A minibinder against a Faithunavirus KTSC domain-containing protein

The target was a KTSC domain-containing protein from Faithunavirus, possibly one domain of it. Its site combined a leucine-rich helical surface with neighbouring loops that exposed backbone groups for hydrogen bonding.

Target sequence: MNANLRAYIAHTAKAHGWAVLKTEQDPVDKARGITVVAYTRGDTRIYVSWRGPYDVVTAVWDYCGPTQRFAYGSALTKALAVQQWLVR

Starting binder, 90 residues: MSLKEKAVEQYKEFIKLVREEAKENGKDVESKISALRSALENEKDSLKDLVDKLSDLTAPVEDEKKKQAFETAALIFLNYFIKAKEEEAQ

In silico complex, binder last:
């Protein structure tokens, strides 16, 4: 079975103790094929925005206490940023 | 299997995918692969430069499903490569 970026990142999150924060999806996002997944561990939240049908990463940001960071650039750059935040 | 050995295995799988796609589409990717290999062997090159060179190999893939698979392979490689470097640095 071929893994994709979203599945690979979800596996990393579970392996490193992150929980999925359950939030209602914005209906406008859903209609546009956008899914936002939030991972939480302690007081840190990592958000990843995926655009279908191929789960292309479109936005990545985190909250760590009072700070907020964004990852910019290519899909691979953004995916790598999430991966590194999750494995820290 | 060590983190370094895992990284090498994933690199080989990624390159195999890229070469197969290039052959199917009559493209020559060997100069890009050479540049990527040189970046991996040169400790002065940044992680950003490495990611850019990997993206140079995945971005031209027209089939979005296949491109996503190549990007996933590249990410798996990067994950092991970075961990192996961190382990070597203590």
């Amino acid at each position: 079975m071929n893994a994709n970026l979203r599945a690979y990142i979800a596996h990393t999150a579970k392996a490193h103790g992150w929980a999925v924060l359950k939030t209602e999806q914005d209906p406008v996002d859903k209609a546009r094929g956008i899914t936002v997944v939030a991972y939480t561990r302690g007081d840190t939240r990592i958000y990843v925005s995926w655009r279908g049908p191929y789960d292309v990463v479109t936005a990545v940001w985190d909250y760590c206490g009072p700070t907020q960071r964004f990852a910019y650039g290519s899909a691979l750059t953004k995916a790598l940023a999430v991966q590194q935040w999750l494995v820290r | 299997m060590s983190l370094k050995e895992k990284a090498v295995e994933q690199y080989k799988e990624f390159i195999k995918l890229v070469r197969e796609e290039a052959k199917e589409n009559g493209k020559d990717v060997e100069s890009k692969i050479s540049a990527l290999r040189s970046a991996l062997e040169n400790e002065k090159d940044s992680l950003k430069d490495l990611v850019d060179k990997l993206s140079d190999l995945t971005a031209p893939v027209e089939d979005e499903k296949k491109k996503q698979a190549f990007e996933t392979a590249a990410l798996i490689f990067l994950n092991y490569f970075i961990k192996a470097k961190e382990e070597e640095a203590q």

Binder helices 3 and 4 covered target Leu76 and Leu80, and helix 4 also reached target Asn4, Leu5, Tyr8 and the loop carrying Tyr54 and Asp55. All structures and binding effects described here were predicted by computation, and none was measured. Each round made replacements in the running best, initially the starting binder, and was compared with it.

1. S55W/E64L/Q68L/T72Q made the modelled interaction much weaker, leaving no reliable binding pose. Binder Gln68 had hydrogen-bonded to the backbone of target Tyr54 and Asp55, and binder Thr72 to that of target Leu5. A leucine side chain cannot form such bonds and glutamine is longer than threonine, but four simultaneous replacements left the cause open.

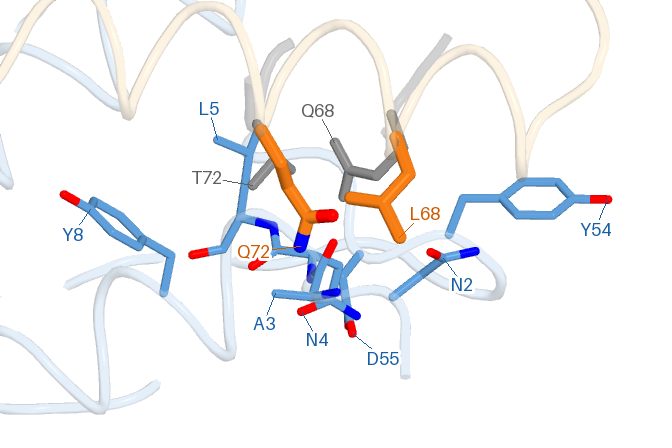
Q68L/T72Q overlaid on the earlier pose near target Leu5, Tyr54 and Asp55, with old side chains gray, new ones orange and target residues blue. The close-ups each come from a single predicted structure, whose polar contacts are dashed; some don't hold up in repeat predictions, and the text doesn't count them.

2. With I82H, the modelled interaction became much weaker. Binder Ile82, on helix 4, had rested against target Leu80, and the variant could not be placed with confidence. A polar imidazole ring probably suited this hydrophobic edge poorly.

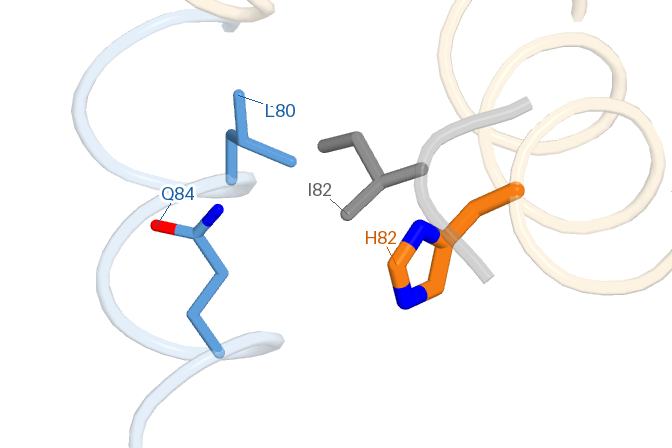
I82H beside target Leu80 and Gln84.

3. V51Y/I76E/L78E/N79S greatly weakened the modelled interaction, and no dependable pose emerged. Binder Val51 and Leu78 had both touched target Leu76, while binder Ile76 and Asn79 had met target Tyr8, the latter through a hydrogen bond. A bulky ring and a charge against the target's leucines were plausible costs, though neither was tested alone.

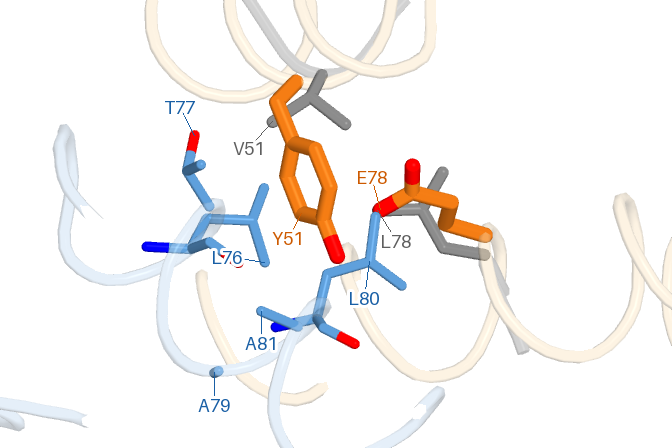
V51Y/L78E overlaid on the earlier pose near target Leu76, Thr77 and Leu80.

4. Q68W left the modelled interaction far weaker. Binder Gln68 had fitted against target Asn4 and Leu5 while bonding to the backbone of target Tyr54 and Asp55. Tryptophan gave no trustworthy pose, which suggested that its rigid indole was too large for this gap and could not reproduce the amide's bonds.

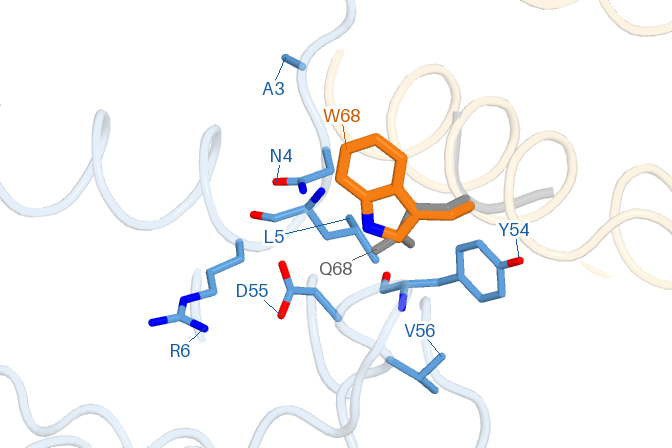
Q68W overlaid on the earlier pose among target Asn4, Leu5, Tyr54 and Asp55.

5. I76M/E86K strengthened the modelled interaction and became the running best. Binder Met76 lay against target Tyr8, as isoleucine had, and position 86 made no lasting contact before or after. Binder Thr72 gained a hydrogen bond to the backbone of target Asn4. Flexible methionine may have let the helix settle better, but the two replacements could not be separated.

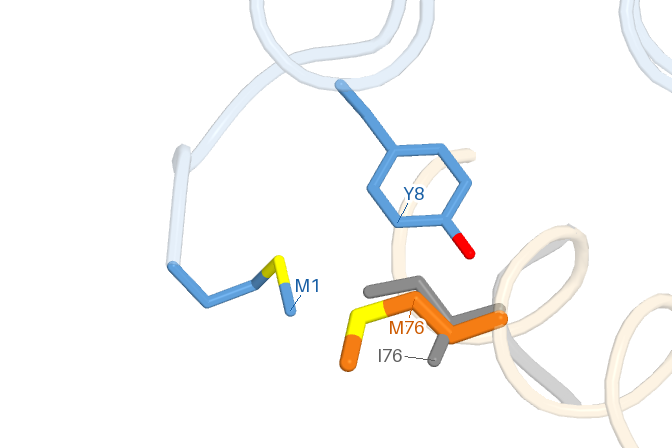
I76M beside target Met1 and Tyr8.

6. Q68N made the modelled interaction stronger and was carried forward. In the running best, binder Gln68 had only leaned on target Asn4. Asparagine, one methylene shorter, hydrogen-bonded to the backbones of target Leu5, Tyr54 and Asp55, and binder Glu64, Thr72 and Leu75 gained packing, although Glu71 lost some. The shorter amide apparently had the reach to bridge two target segments while keeping helix 4 close.

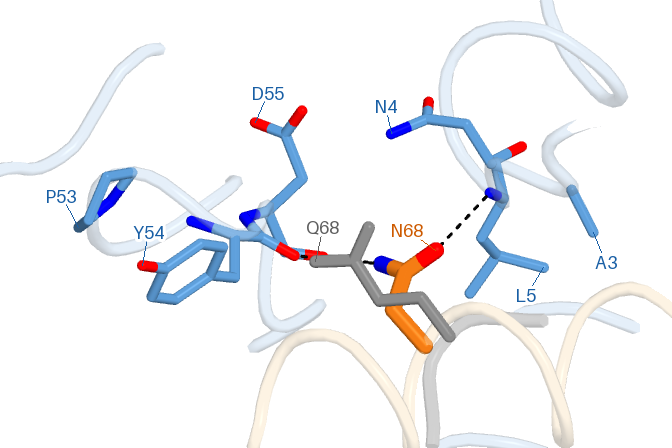
Q68N among target Asn4, Leu5, Tyr54 and Asp55.

7. After D49E/L54A, the modelled interaction was much weaker. Binder Leu54 had covered target Leu76, which alanine scarcely reached, and binder Asn68 lost its bond to target Asp55. Position 49 stayed off the interface in both forms, so the lost hydrophobic cover was the likelier cause.

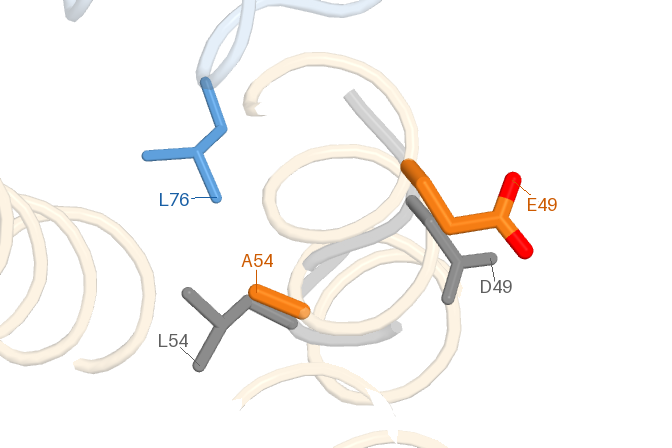
D49E/L54A with target Leu76.

8. I33V left the modelled interaction essentially unchanged and was not kept. Neither side chain at this position on binder helix 2 made steady contact with the target, which probably explained why removing one carbon mattered so little.

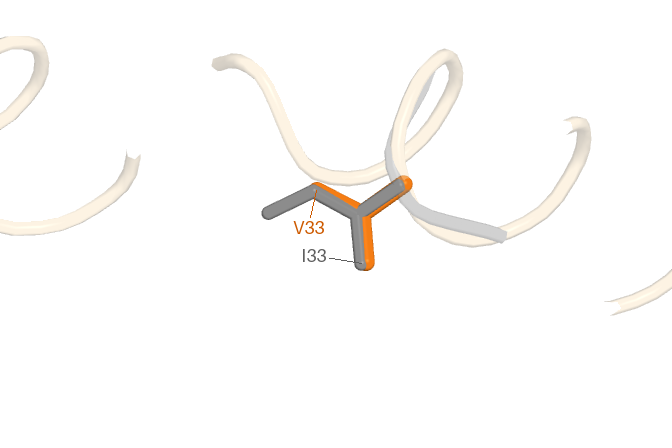
I33V, with no target residue near enough to be drawn.

9. With L47F/K86R, the modelled interaction stayed about level, and the running best stood. Binder Phe47 lacked leucine's contact with target Leu80. Binder Arg86 hydrogen-bonded to target Gln84, which lysine had only grazed, but also approached the positive charge of target Arg88. Gains and losses may have cancelled, or each may have been small.

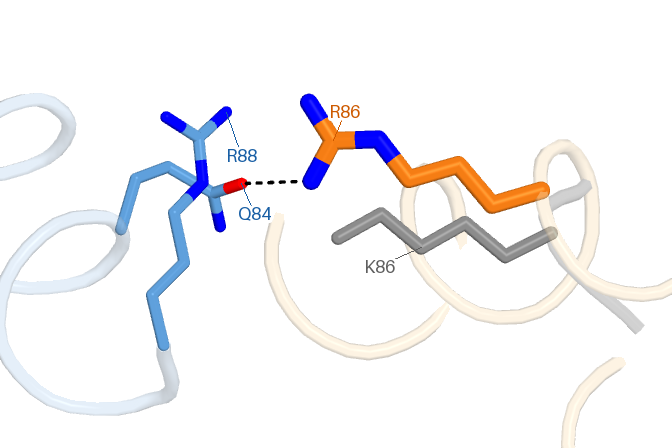
K86R beside target Gln84 and Arg88.

10. L47A/E64R/A69G/T72N weakened the modelled interaction sharply. Binder Thr72 had nestled among target Ala3, Asn4, Leu5 and Tyr8, whereas asparagine touched Asn4 and moved its backbone bond from target Leu5 to Asn2. Binder Arg64 formed a salt bridge with target Asp55 in place of glutamate's with target Arg51. Binder positions 47 and 54 also lost their hold on the target's leucines. The new polar contacts apparently could not offset these scattered losses.

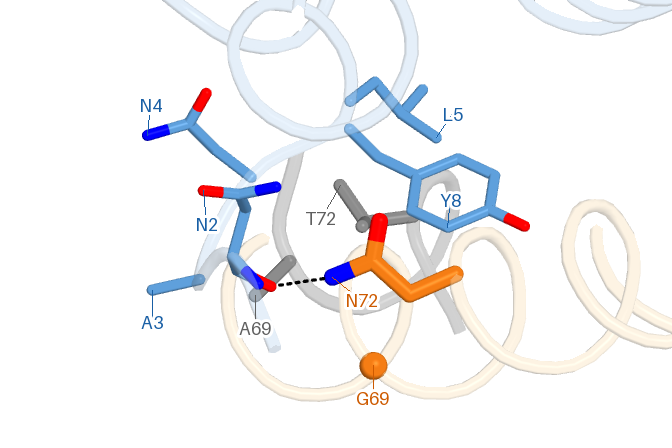
A69G/T72N near target Asn2, Ala3, Asn4 and Leu5.

11. L54A/N68D gave a far weaker modelled interaction, with no reliable pose. Alanine shortened the side chain that had covered target Leu76, as in round 7. Aspartate kept the size of binder Asn68 but could not donate hydrogen bonds, and would have put a negative charge near target Asp55. Either replacement might have been enough.

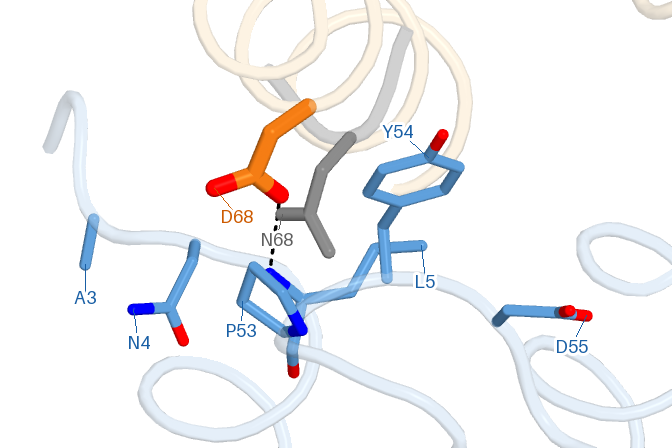
N68D among target Leu5, Tyr54 and Asp55.

12. Under E64D/N68Q, the modelled interaction became much weaker. Binder Asp64 retained the salt bridge to target Arg51 and the packing against target Tyr54 and Val56. Binder Gln68 kept the backbone bond to target Tyr54 but lost those to Leu5 and Asp55. Together with round 6, this pointed to the longer amide, although aspartate may have contributed.

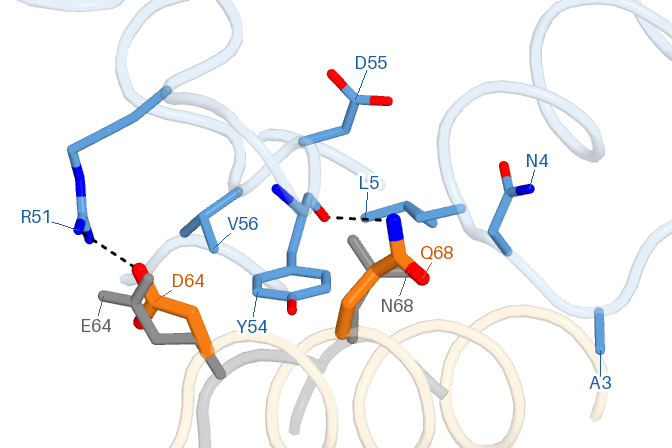
E64D/N68Q near target Leu5, Arg51, Tyr54 and Asp55.

13. N68A/I82K made the modelled interaction far weaker, and the binder's placement became uncertain. Alanine removed the amide that had linked target Leu5 to the Tyr54 loop, while lysine brought a charge to where binder Ile82 had met target Leu80. Both positions had been sensitive to single replacements, so both were plausible causes.

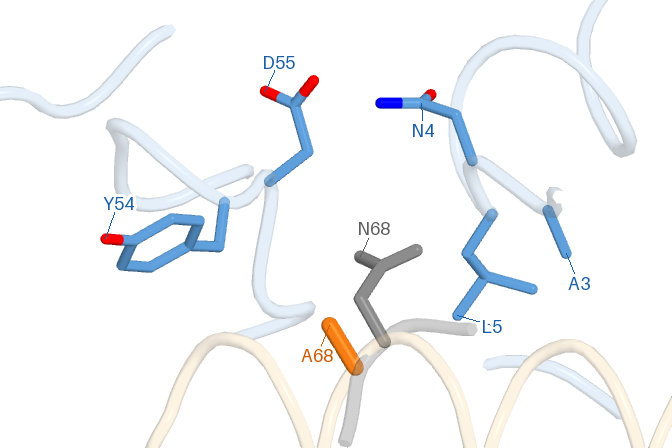
N68A among target Leu5, Tyr54 and Asp55.

14. K65R/M76E made no appreciable difference to the modelled interaction and was not adopted. Binder Arg65 lay against target Tyr54 as lysine had, and binder Glu76 kept methionine's contact with target Tyr8 while losing target Met1. The methylene groups of these long side chains probably sufficed to pack against the rings.

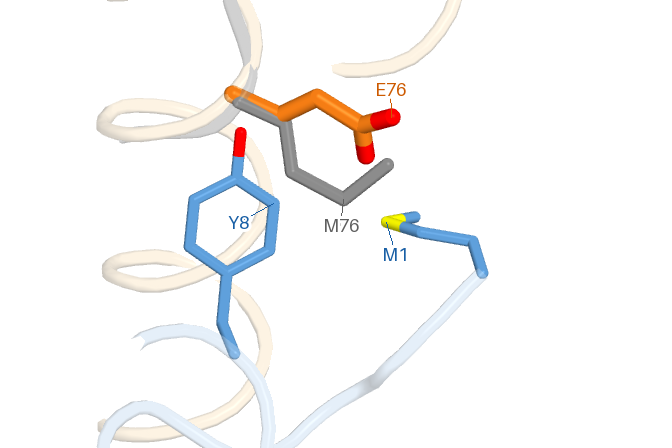
M76E beside target Met1 and Tyr8.

15. L47Q/E64A/L75Y/K86R greatly weakened the modelled interaction, leaving no credible pose. Binder Leu75 had filled a pocket lined by target Leu5, Tyr8, Ile9, Ala79, Leu80 and Gln83, where tyrosine was probably too bulky. Alanine at 64 also removed the charge paired with target Arg51, so the loss could not be assigned to one replacement.

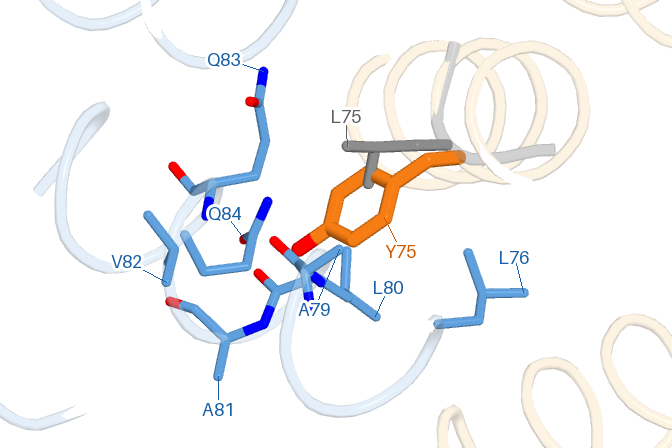
L75Y overlaid on the earlier pose near target Ala79, Leu80 and Gln83.

16. With E64N/A69S/E71A/K86Q, the modelled interaction was much weaker and the pose unresolved. Binder Ala69, Glu71 and Lys86 had only brushed the target, whereas binder Glu64 had paired with target Arg51 and touched Tyr54 and Val56. Losing that salt bridge was a plausible explanation, though it was not isolated.

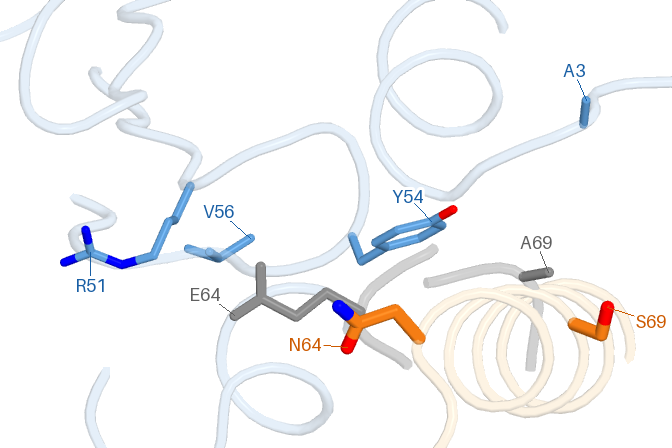
E64N/A69S near target Ala3, Arg51, Tyr54 and Val56.

17. A69E held the modelled interaction about steady and was not retained. Binder Glu69 reached target Ala3, which alanine had hardly touched, but this peripheral contact seemed to add little.

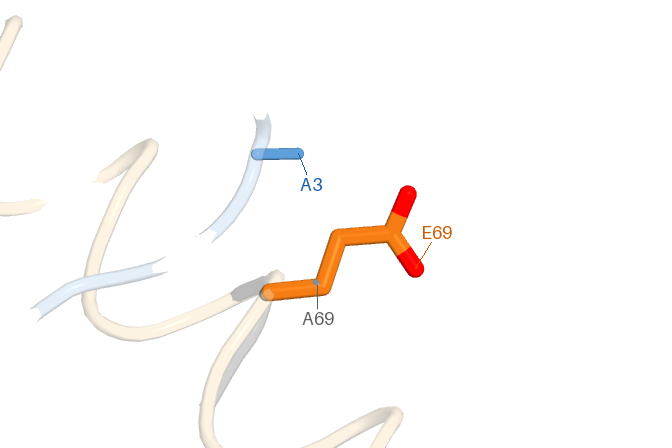
A69E beside target Ala3.

18. K65I/L75F produced a much weaker modelled interaction and no dependable pose. Binder Lys65 had lain along target Tyr54, and binder Leu75 had occupied the pocket between target Leu5 and Leu80. As in round 15, an aromatic ring may have overfilled it, although the branched isoleucine at 65 could also have hurt.

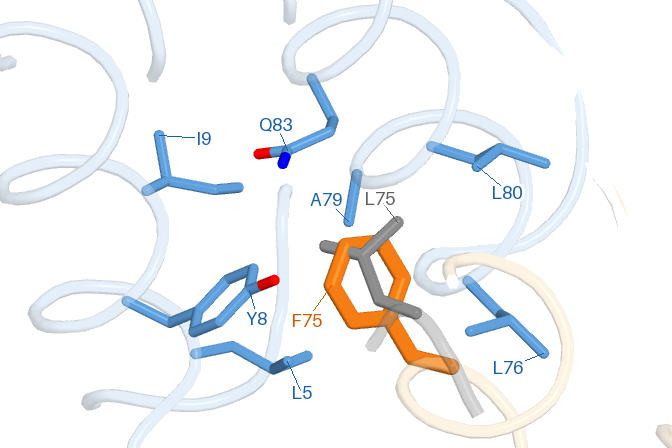
L75F among target Leu5, Tyr8, Ala79, Leu80 and Gln83.

19. L3N/E71D/A73M/F81L made the modelled interaction stronger and became the running best. Binder Asp71 settled against target Leu5, which glutamate had only skimmed, and binder Met73 just reached target Ala3. Positions 3 and 81 had no steady target contact. Binder Ala69 gained contact with target Ala3, while binder Leu75 lost target Ile9 and binder Ile82 lost target Leu80. These mixed shifts did not clearly explain the gain or single out a replacement.

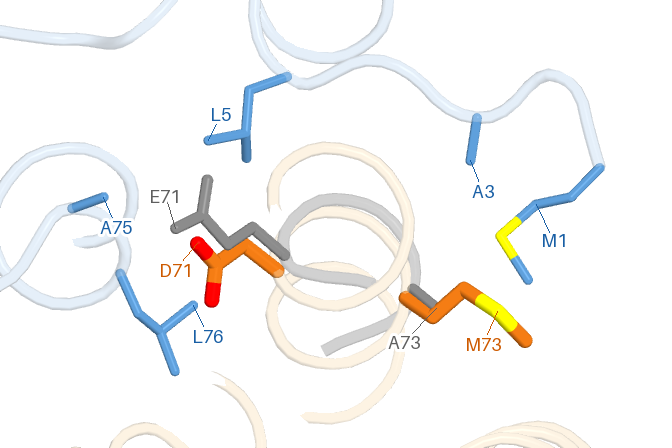
E71D/A73M near target Ala3, Leu5 and Leu76.

The best design overall came from round 19 and carried L3N/Q68N/E71D/A73M/I76M/F81L/E86K. Its modelled interaction was far stronger than that of the starting binder, and its interface was predicted with confidence.

Final sequence: MSNKEKAVEQYKEFIKLVREEAKENGKDVESKISALRSALENEKDSLKDLVDKLSDLTAPVEDEKKKNAFDTMALMFLNYLIKAKKEEAQ

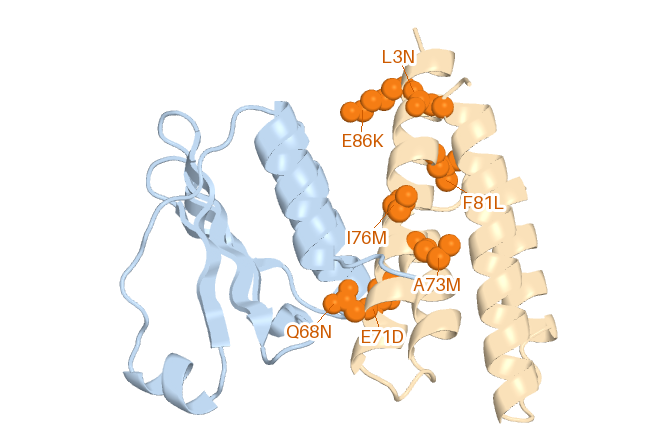
The final complex, with the target pale blue, the binder pale orange and side chains that differ from the start as orange spheres.

The predictions favored compact polar side chains where helix 4 faced exposed target backbone. The clearest case was binder Asn68, which bonded to target Leu5, Tyr54 and Asp55 and outperformed glutamine, itself far better than tryptophan. Binder Thr72 bonded to the backbone of target Asn4 and Leu5, an acidic residue at 64 paired with target Arg51, and binder Ser55 and Asn79 bonded to target Ser74 and Tyr8, respectively.

Against the target's helices, the predictions favored aliphatic side chains: binder Leu75 in the central pocket, and Val51, Leu54 and Leu78 around target Leu76. Binder positions 65, 69, 76 and 86 tolerated some variation, including charged residues. Single replacements argued for avoiding tryptophan at 68 and histidine at 82. Less certainly, because they came only in combinations, the predictions also disfavored aromatic rings at 75, alanine at 54, charges at 78 or 82, and loss of the acid at 64 or the threonine at 72.